Side-chain changes in a minibinder against a mannose-6-phosphate isomerase domain protein

The target is a bacterial mannose-6-phosphate isomerase type II C-terminal domain-containing protein.

Target sequence: MRTVEKPWGRELWWAQTPAYVAKILQVKAGQRLSLQYHKEKLESMYFAAGSGTLILGAETKEIEPGLAVTIEPGTIHRIIASSDVTVFEVSTPQVEDVVRVEDAYGRTLDPPRAV

Starting binder sequence: GEEDEDENSMSPGLEEIMRILGRKFKRFMKNVREGEGETRPSLDTMEDVLQIFILYRNALEKAAKRPSKKQKKALRTLSYQIKAIEAAIKKRKQ

Modelled complex:
């Protein structure tokens, strides 16, 4: 099991196979995750604890224990935590497949290609 | 109250996303016109940026069966931004 520290909390990667990835997200109260979408990655989130707001496409959902969603490729989404939030996430294995709409816009828009 | 009026003035998410997309659009167009080296977006990056705006416009169209005045304005803004990005991409491909 691998722990990845994030400015908003942490990810616990408890399974990673060629077919799927499973994570627990521990989001600190008051934090906002990136506004993002995936080109190919299909993922589902089960909110086990906490409260907040989930932006899902052009809809907004109240985060509460028991909320479960599937995020299709191409769906812009963001977690906004009011309290500490615990999310069980499972996905297809495209772990590098993230397009960030908002994540410190001062970063390069394009990763350097091998020239 | 204010929570009831949020439905008429549109989700707080719309206003936030439109502000984010507005800033992203301005920076993107500046980088396309003036960018050098690492700051000049690749064609792949330009297509990714375009897709962001298209995906959000499509989601908003789907969610807004009877769009409010704010939603109509957002859709017009997104359409303008998409056209500008498409034109930039076509120019890059020439």
């Amino acid at each position: 099991m691998r722990t990845v520290e994030k400015p908003w909390g942490r990810e616990l990667w408890w399974a990673q196979t060629p077919a799927y990835v499973a994570k627990i997200l521990q989001v600190k109260a008051g934090q906002r995750l990136s506004l993002q979408y995936h080109k190919e990655k299909l993922e589902s989130m089960y909110f086990a604890a906490g409260s907040g707001t989930l932006i899902l496409g052009a809809e907004t959902k109240e985060i509460e224990p028991g909320l479960a969603v599937t995020i299709e490729p191409g769906t812009i989404h963001r977690i906004i935590a009011s309290s500490d939030v615990t999310v069980f996430e499972v996905s297809t294995p495209q772990v590098e497949d993230v397009v960030r709409v908002e994540d410190a816009y001062g970063r390069t828009l394009d990763p350097p290609r091998a020239v | 109250g204010e929570e009831d009026e949020d439905e008429n003035s549109m989700s707080p998410g719309l206003e936030e996303i439109m502000r984010i997309l507005g800033r992203k659009f301005k920076r993107f167009m500046k980088n396309v016109r003036e960018g050098e080296g690492e700051t000049r977006p690749s064609l792949d990056t330009m297509e990714d940026v375009l897709q962001i705006f298209i995906l959000y416009r499509n989601a908003l169209e789907k969610a807004a069966k009877r769009p409010s005045k704010k939603q109509k304005k957002a859709l017009r803004t997104l359409s303008y931004q998409i056209k500008a990005i498409e034109a930039a991409i076509k120019k890059r491909k020439q």

All structures and outcomes are computed rather than measured, with each shift in binding reflecting how a structure prediction model rates that variant's interface.

1. K24R+D48L scores far below the starting design, which remains the parent, the best design so far and the basis of the next trial. In the parent, Lys24 on binder helix 1 rests against target Val101, and Asp48 on helix 2 forms a salt bridge with target Lys39. Leucine cannot keep that charge pair, but the variant is not placed reliably on the target, so neither change can be singled out.

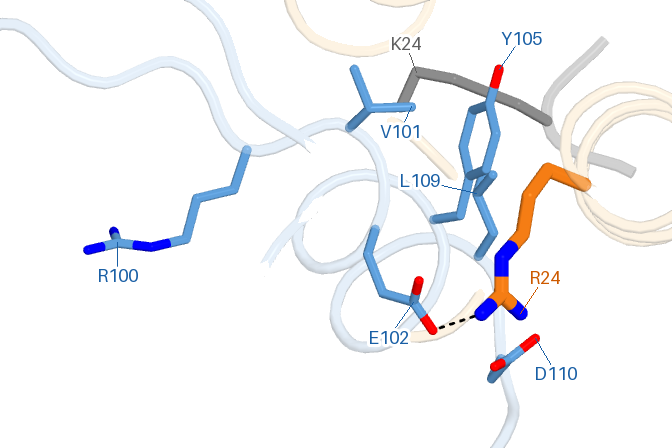
K24R, with the old side chain in gray, the new one in orange, and target residues including Arg100, Val101 and Glu102 in blue. Here and below, any dashes link polar atoms that lie close in one sampled model; the text counts only contacts that most of the models share.

2. I17V is predicted to boost binding greatly, and the variant becomes the parent. On helix 1, valine touches the same target residues as isoleucine, Leu35 and Ile55, with one carbon fewer. The binder shifts, and its Tyr56 gains a contact with target Ile76. The smaller side chain may let the helices settle better against these hydrophobic strand residues.

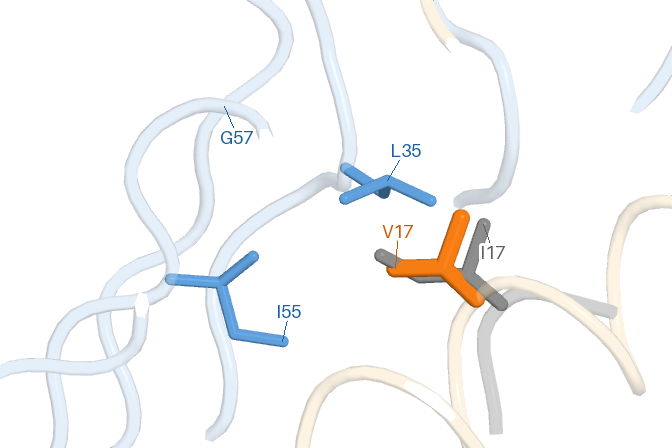
I17V beside target Leu35, Ile55 and Gly57.

3. R40A is predicted to be tolerated, scoring about level with the parent. Neither arginine nor alanine at this binder loop position keeps a consistent contact with the target, which probably explains why losing the charge matters so little. The change is not carried forward.

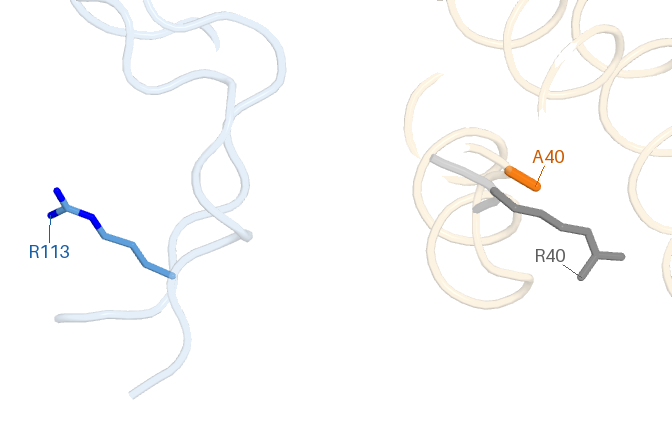
R40A shown with target Arg113.

4. K24H+L60Y is predicted to be very damaging and is dropped. The parent's Lys24 lies against target Val101, while its Leu60, on helix 2, meets Ala58 in a target loop. Both changes put rings in place of aliphatic chains, but the variant has no dependable binding arrangement from which to read a cause.

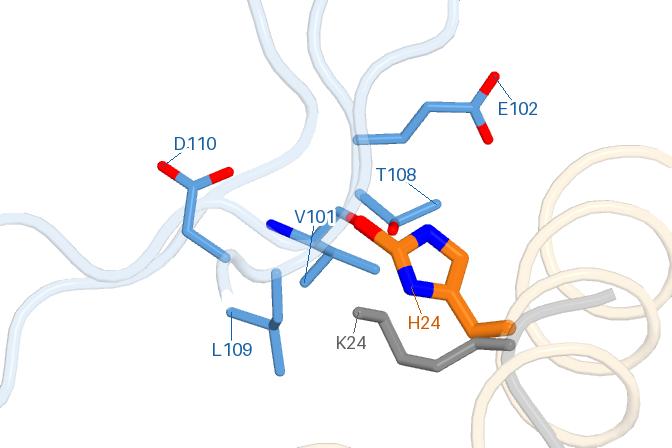
K24H among target residues including Val101, Glu102 and Thr108.

5. E16S+S42Y scores about the same as the parent, which is retained. On helix 1, Glu16 forms salt bridges with target Arg32 and Arg78, whereas serine only grazes target Ile55. In the binder loop, Tyr42 reaches target Pro112, where Ser42 had no regular partner. The binder shifts, adding a hydrogen bond from its Ser11 to target Thr60, a salt bridge from its Arg23 to target Glu102, and contact between its Thr45 and target Pro112. These gains may offset the lost charge pairs.

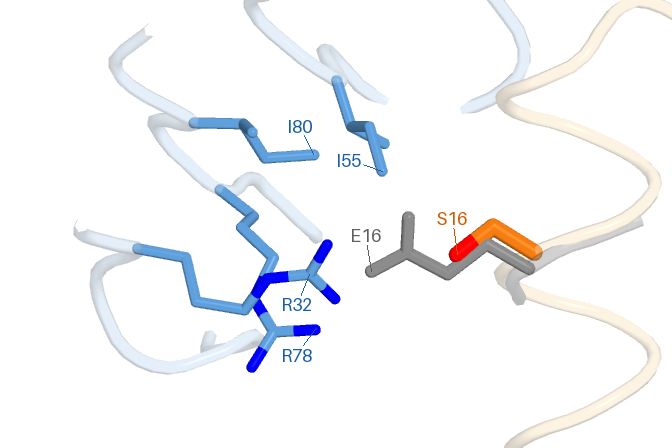
E16S with target Arg32, Ile55, Arg78 and Ile80.

6. L14Q+T45D is far superior by the score, and both changes are carried forward. Leu14 on helix 1 has no lasting target contact, but glutamine lies against target Ala58 and hydrogen bonds to its backbone, which a hydrocarbon side chain cannot do. Position 45 on helix 2 lacks a stable partner before and after. Binder Arg23 also pairs with target Glu102, and binder Ala63 meets target Ala58. The new hydrogen bond is a plausible cause, although this trial does not separate the two changes.

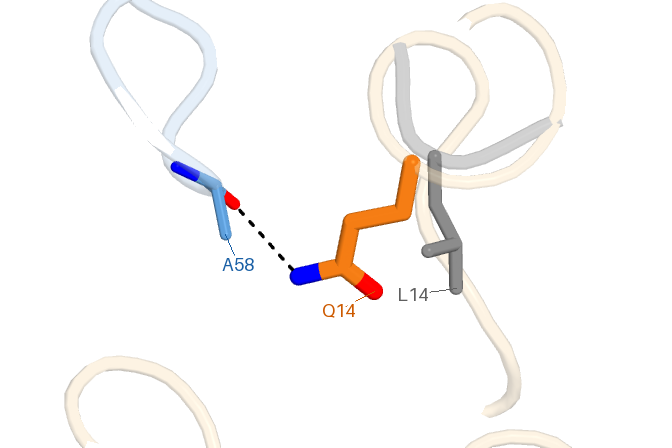
L14Q next to target Ala58.

7. R27T is predicted to be harmless but brings no clear gain, so the parent stands. Arg27 on helix 1 only brushes target Thr108, and the shorter threonine loses even that. So marginal a contact appears to contribute little.

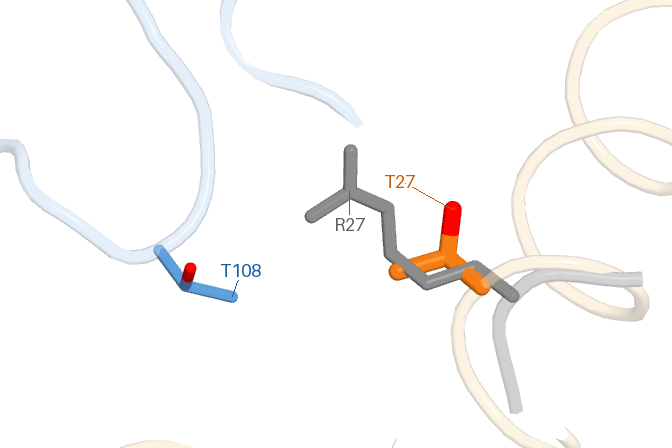
R27T shown with target Thr108.

8. R27P+A59V is predicted to diminish binding sharply and is discarded. In the parent, Arg27 skims target Thr108 and Ala59 on helix 2 sits against target Gly57; the variant cannot be positioned with confidence. Since threonine is tolerated at position 27, losing arginine is an unlikely cause. Proline may distort helix 1, the branched valine may crowd the target loop, or both.

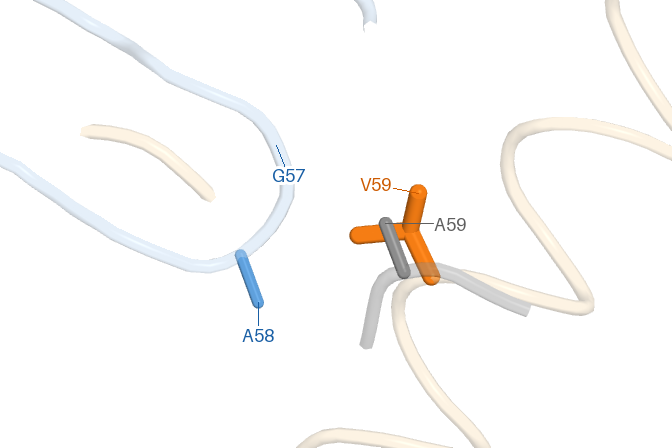
A59V beside target Gly57 and Ala58.

9. A59Y scores far below the parent and is not kept. Where alanine touches only target Gly57, tyrosine also reaches target Ala58, Gly74 and Thr75, with hydrogen bonds to the backbones of the last two and to the Thr75 side chain. Binder Leu60, however, loses its contact with target Ala58. The added contacts do not account for the outcome; a small residue may be needed here for helix 2 to lie close to the loop.

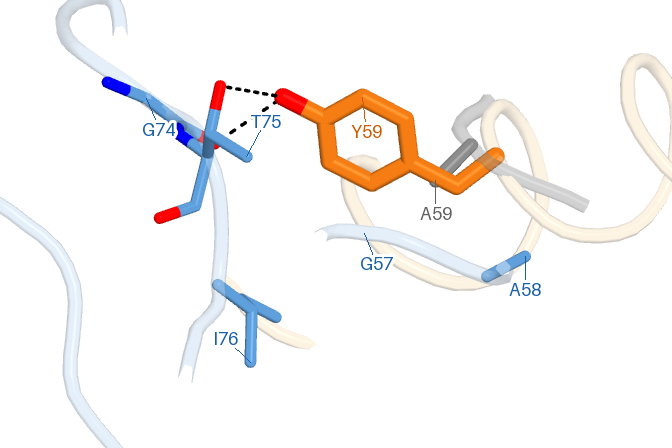
A59Y with target Gly57, Ala58, Gly74, Thr75 and Ile76.

10. V17W+Y56M is predicted to be very harmful, leaving the parent in place. Binder Val17 normally contacts target Leu35 and Ile55, and Tyr56 on helix 2 covers target Ala58 and Ile76. No trustworthy complex emerges for the variant. Tryptophan may be too large where valine already outscores isoleucine, but the loss of the tyrosine ring could also be responsible.

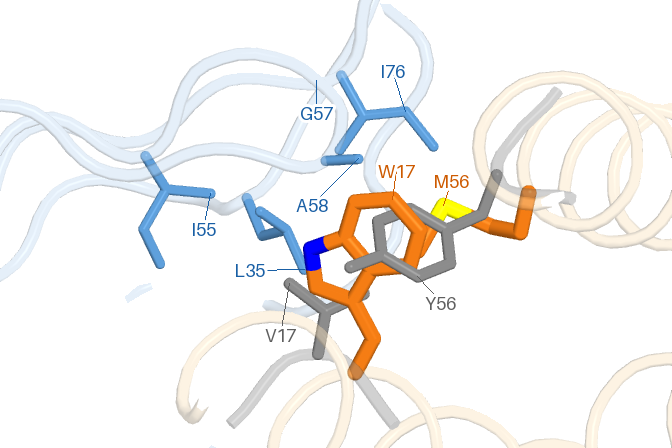
V17W+Y56M among target residues including Leu35, Ile55, Ala58 and Ile76.

11. Y56L is far inferior by the score and is set aside. Leucine makes only glancing contact with target Gly57 and Ile76, in place of tyrosine's packing against Ala58 and Ile76. Target Ala58 gains a contact with binder Ala59 but loses one with binder Ala63. Hydrophobic character alone seems insufficient here, and the reach and flat face of the ring probably help it span two target loops.

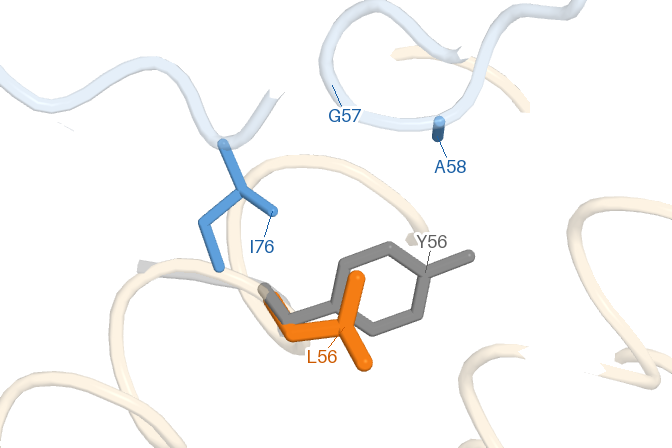
Y56L beside target Gly57, Ala58 and Ile76.

12. I20Y+A63N is predicted to be strongly damaging, and neither change is kept. On helix 1, Tyr20 preserves isoleucine's contacts with target Leu35 and Glu102 and adds packing and a hydrogen bond with target Arg78. On helix 2, Asn63 touches target Ala58 as alanine does. The salt bridge from binder Arg23 to target Glu102 disappears, perhaps disturbed by the larger ring, though a cost from the polar asparagine cannot be excluded.

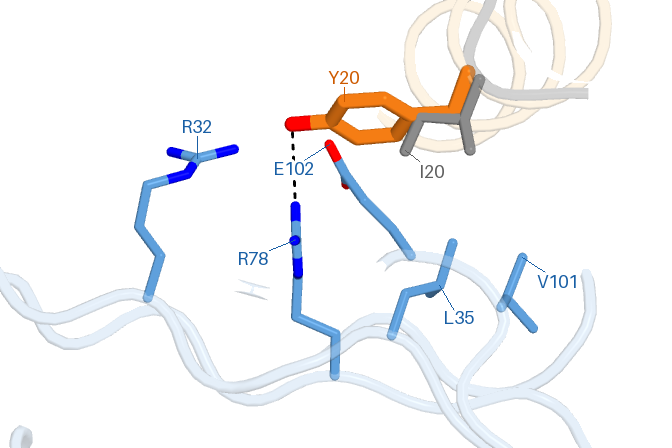
I20Y with target residues including Leu35, Arg78 and Glu102.

13. With I20F+A59W, the design scores far below the parent, which is unchanged. Aromatic rings replace binder Ile20, which lies against target Leu35 and Glu102, and binder Ala59, which faces target Gly57. The model finds no reliable placement. Crowding at position 59 would agree with the A59Y result, but the effect of Phe20 is not isolated.

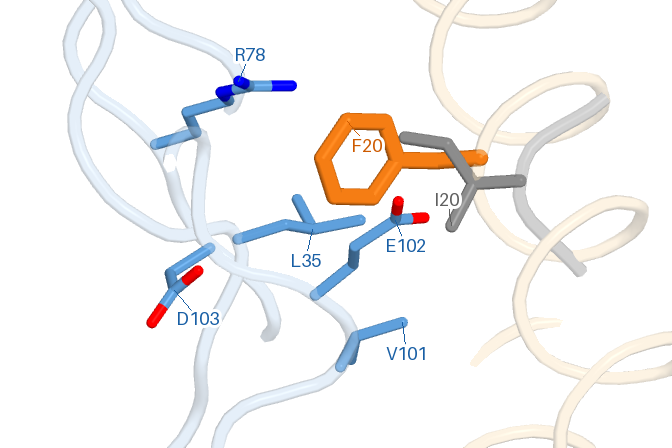
I20F among target residues including Leu35, Arg78, Val101 and Glu102.

14. K24Y+L60Y is predicted to diminish binding greatly and is not adopted. Binder Tyr24 presses against target Val101, where the parent's lysine only lightly touches target Arg100 and Val101, and binder Tyr60 keeps leucine's contact with target Ala58. These contacts do not explain the loss. L60Y also appears in trial 4, which casts suspicion on it, but position 24 changes in both cases.

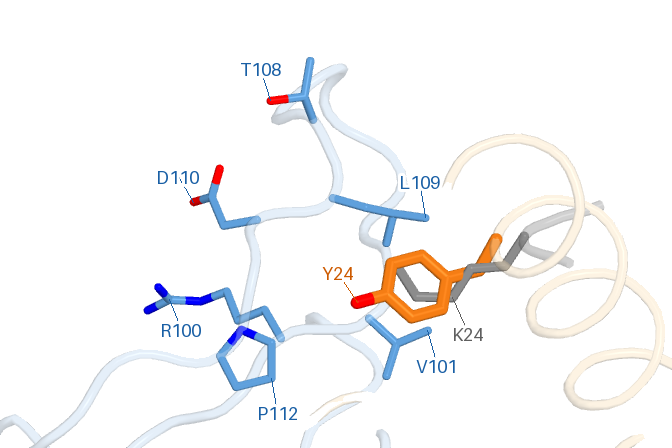
K24Y with target residues including Arg100, Val101 and Thr108.

15. E16Y+D48E is predicted to be advantageous, and the variant becomes the parent. Binder Tyr16 replaces the salt bridges to target Arg32 and Arg78 with hydrogen bonds and lays its ring against target Ile55, Arg78 and Ile80. Binder Glu48 gives up aspartate's salt bridge with target Lys39 and leans on target Val99, while binder Val17 loses contact with target Leu35 and Ile55. Broader packing on the strands may outweigh these losses, but the gain belongs to the two changes together.

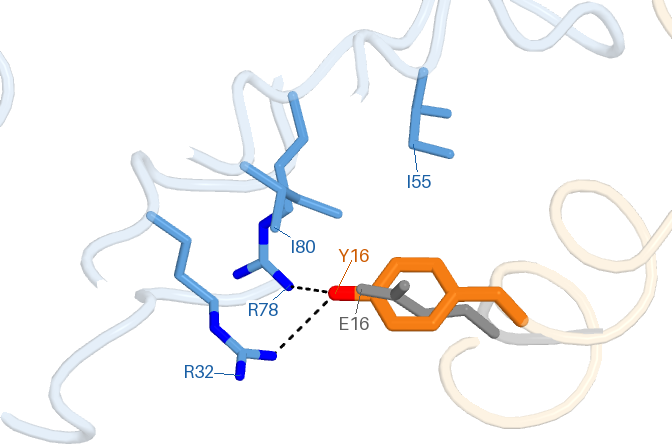
E16Y beside target Arg32, Ile55, Arg78 and Ile80.

16. Y16E+E61K is about equal to the parent by the score and is not carried forward. Binder Glu16 recovers the salt bridges with target Arg32 and Arg78 at the expense of the ring's contacts, and binder Val17 again meets target Leu35 and Ile55. Position 61 on helix 2 has no persistent contact with either charge. Glutamate and tyrosine thus look comparable at position 16, hinting that D48E matters in trial 15, provided E61K is itself neutral.

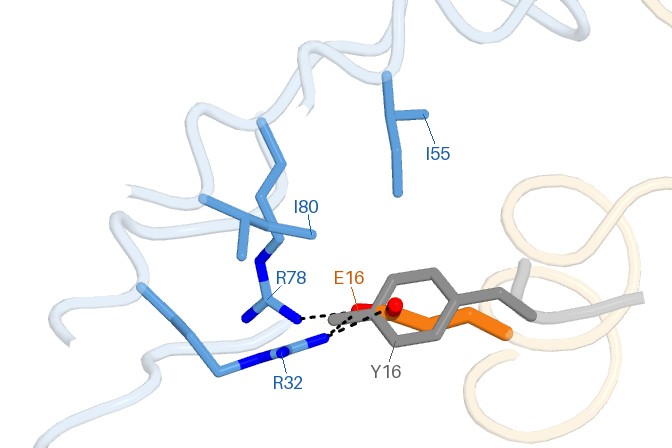
Y16E beside target Arg32, Ile55, Arg78 and Ile80.

17. R23K+P41F is predicted to be harmful, so the parent stays. Although still positive, Lys23 on helix 1 does not maintain arginine's salt bridge with target Glu102. In the binder loop, Phe41 loses proline's contact with target Ala114, and the binder as a whole moves. Arginine's broad guanidinium group, proline's rigidity, or both may help hold the parent's orientation.

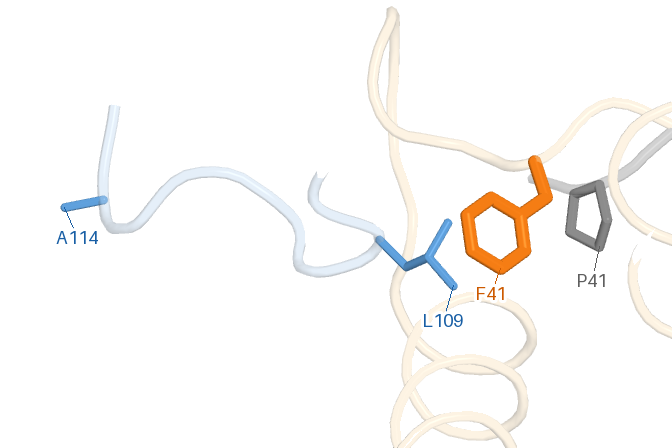
P41F shown with target Leu109 and Ala114.

18. Q14K scores far below the parent and is rejected. Lysine loses glutamine's packing and backbone hydrogen bond with target Ala58 and finds no regular partner. The binder shifts, separating its Tyr16 from packing with target Arg78, its Arg23 from target Glu102, and its Tyr56 from target Ala58. Since leucine also fails to engage here, the neutral amide appears to anchor the wider interface.

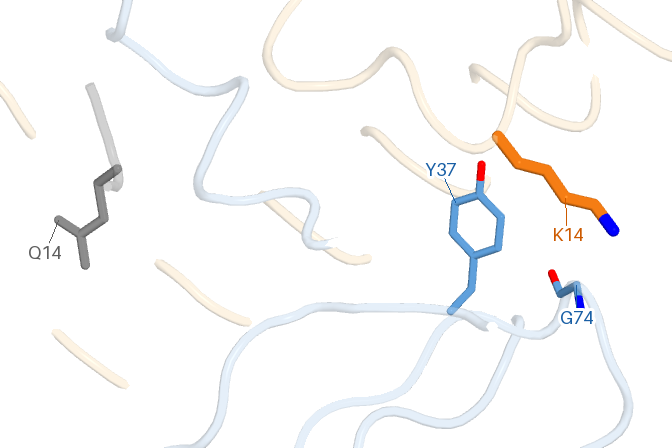
Q14K, with the old binder laid onto the new pose and target Tyr37 and Gly74 drawn.

19. F28D is predicted to be severely damaging and is not retained. Phe28 on helix 1 has only slight contact with target Ala114 and Val115, and aspartate has none that persists. The binder moves, and its Lys24 loses a hydrogen bond to the backbone of target Val101. The penalty seems large for such light contact, so the ring may also support the binder's own fold in a way a small charged residue cannot.

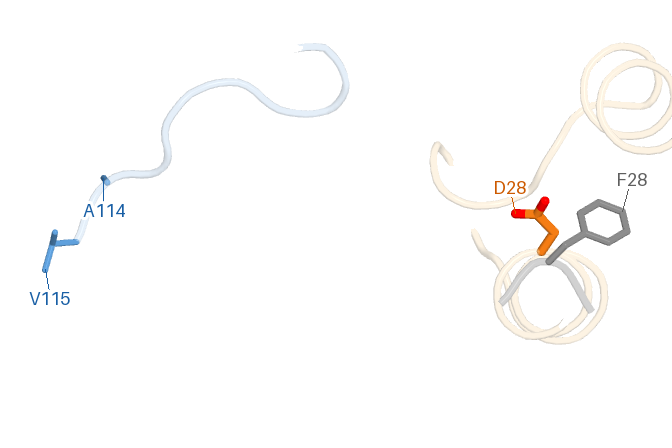
F28D next to target Ala114 and Val115.

The best design overall is the variant from trial 15. It carries L14Q+E16Y+I17V+T45D+D48E, scores far above the starting design, and has a confidently predicted interface.

Final binder sequence: GEEDEDENSMSPGQEYVMRILGRKFKRFMKNVREGEGETRPSLDDMEEVLQIFILYRNALEKAAKRPSKKQKKALRTLSYQIKAIEAAIKKRKQ

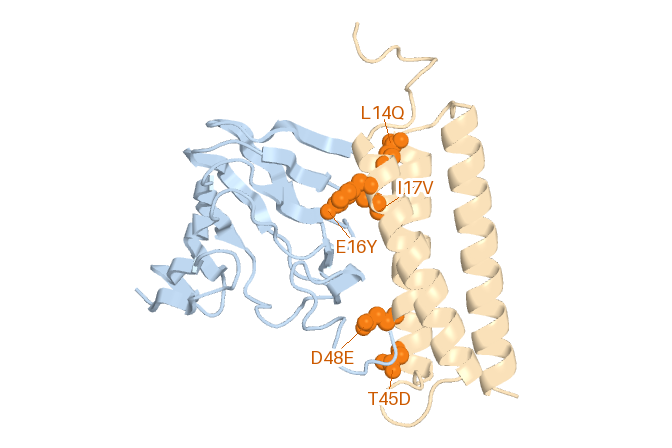
The whole final complex, with the target in pale blue, the binder in pale orange, and side chains that differ from the start as orange spheres.

On binder helix 1, the predictions favor glutamine at position 14, bonded to the backbone of target Ala58, and the compact valine at 17. Position 16 suits tyrosine or glutamate, either of which engages target Arg32 and Arg78. Binder Ile20, Arg23 and Lys24 hold the strand surface at target Leu35, Val101 and Glu102 through hydrophobic packing, a salt bridge and a backbone hydrogen bond. They seem best kept, although each is changed only alongside another position. Phe28 is favored over aspartate despite its light contact.

On helix 2, the predictions favor tyrosine at 56 and a small residue at 59, with Leu60 and Ala63 completing the fit around target Gly57 and Ala58. Binder Glu48 rests on target Val99. The unvaried binder residues Ile52 and Leu55 supply aliphatic surface for target Val99, Val101, Tyr37 and Gly74, while binder Asn31, Thr39, Pro41, Asp45 and Val49 meet the target's tail from Pro112 to Val115.

The predictions disfavor bulk at binder position 59, leucine at 56, lysine at 14 and, less certainly, aromatic rings at 17, 20, 24 and 60 or proline within helix 1. Peripheral changes such as R27T and R40A make little difference. Overall, they favor side chains that let both helices sit closely on the target over larger ones that add local contacts while displacing their neighbors.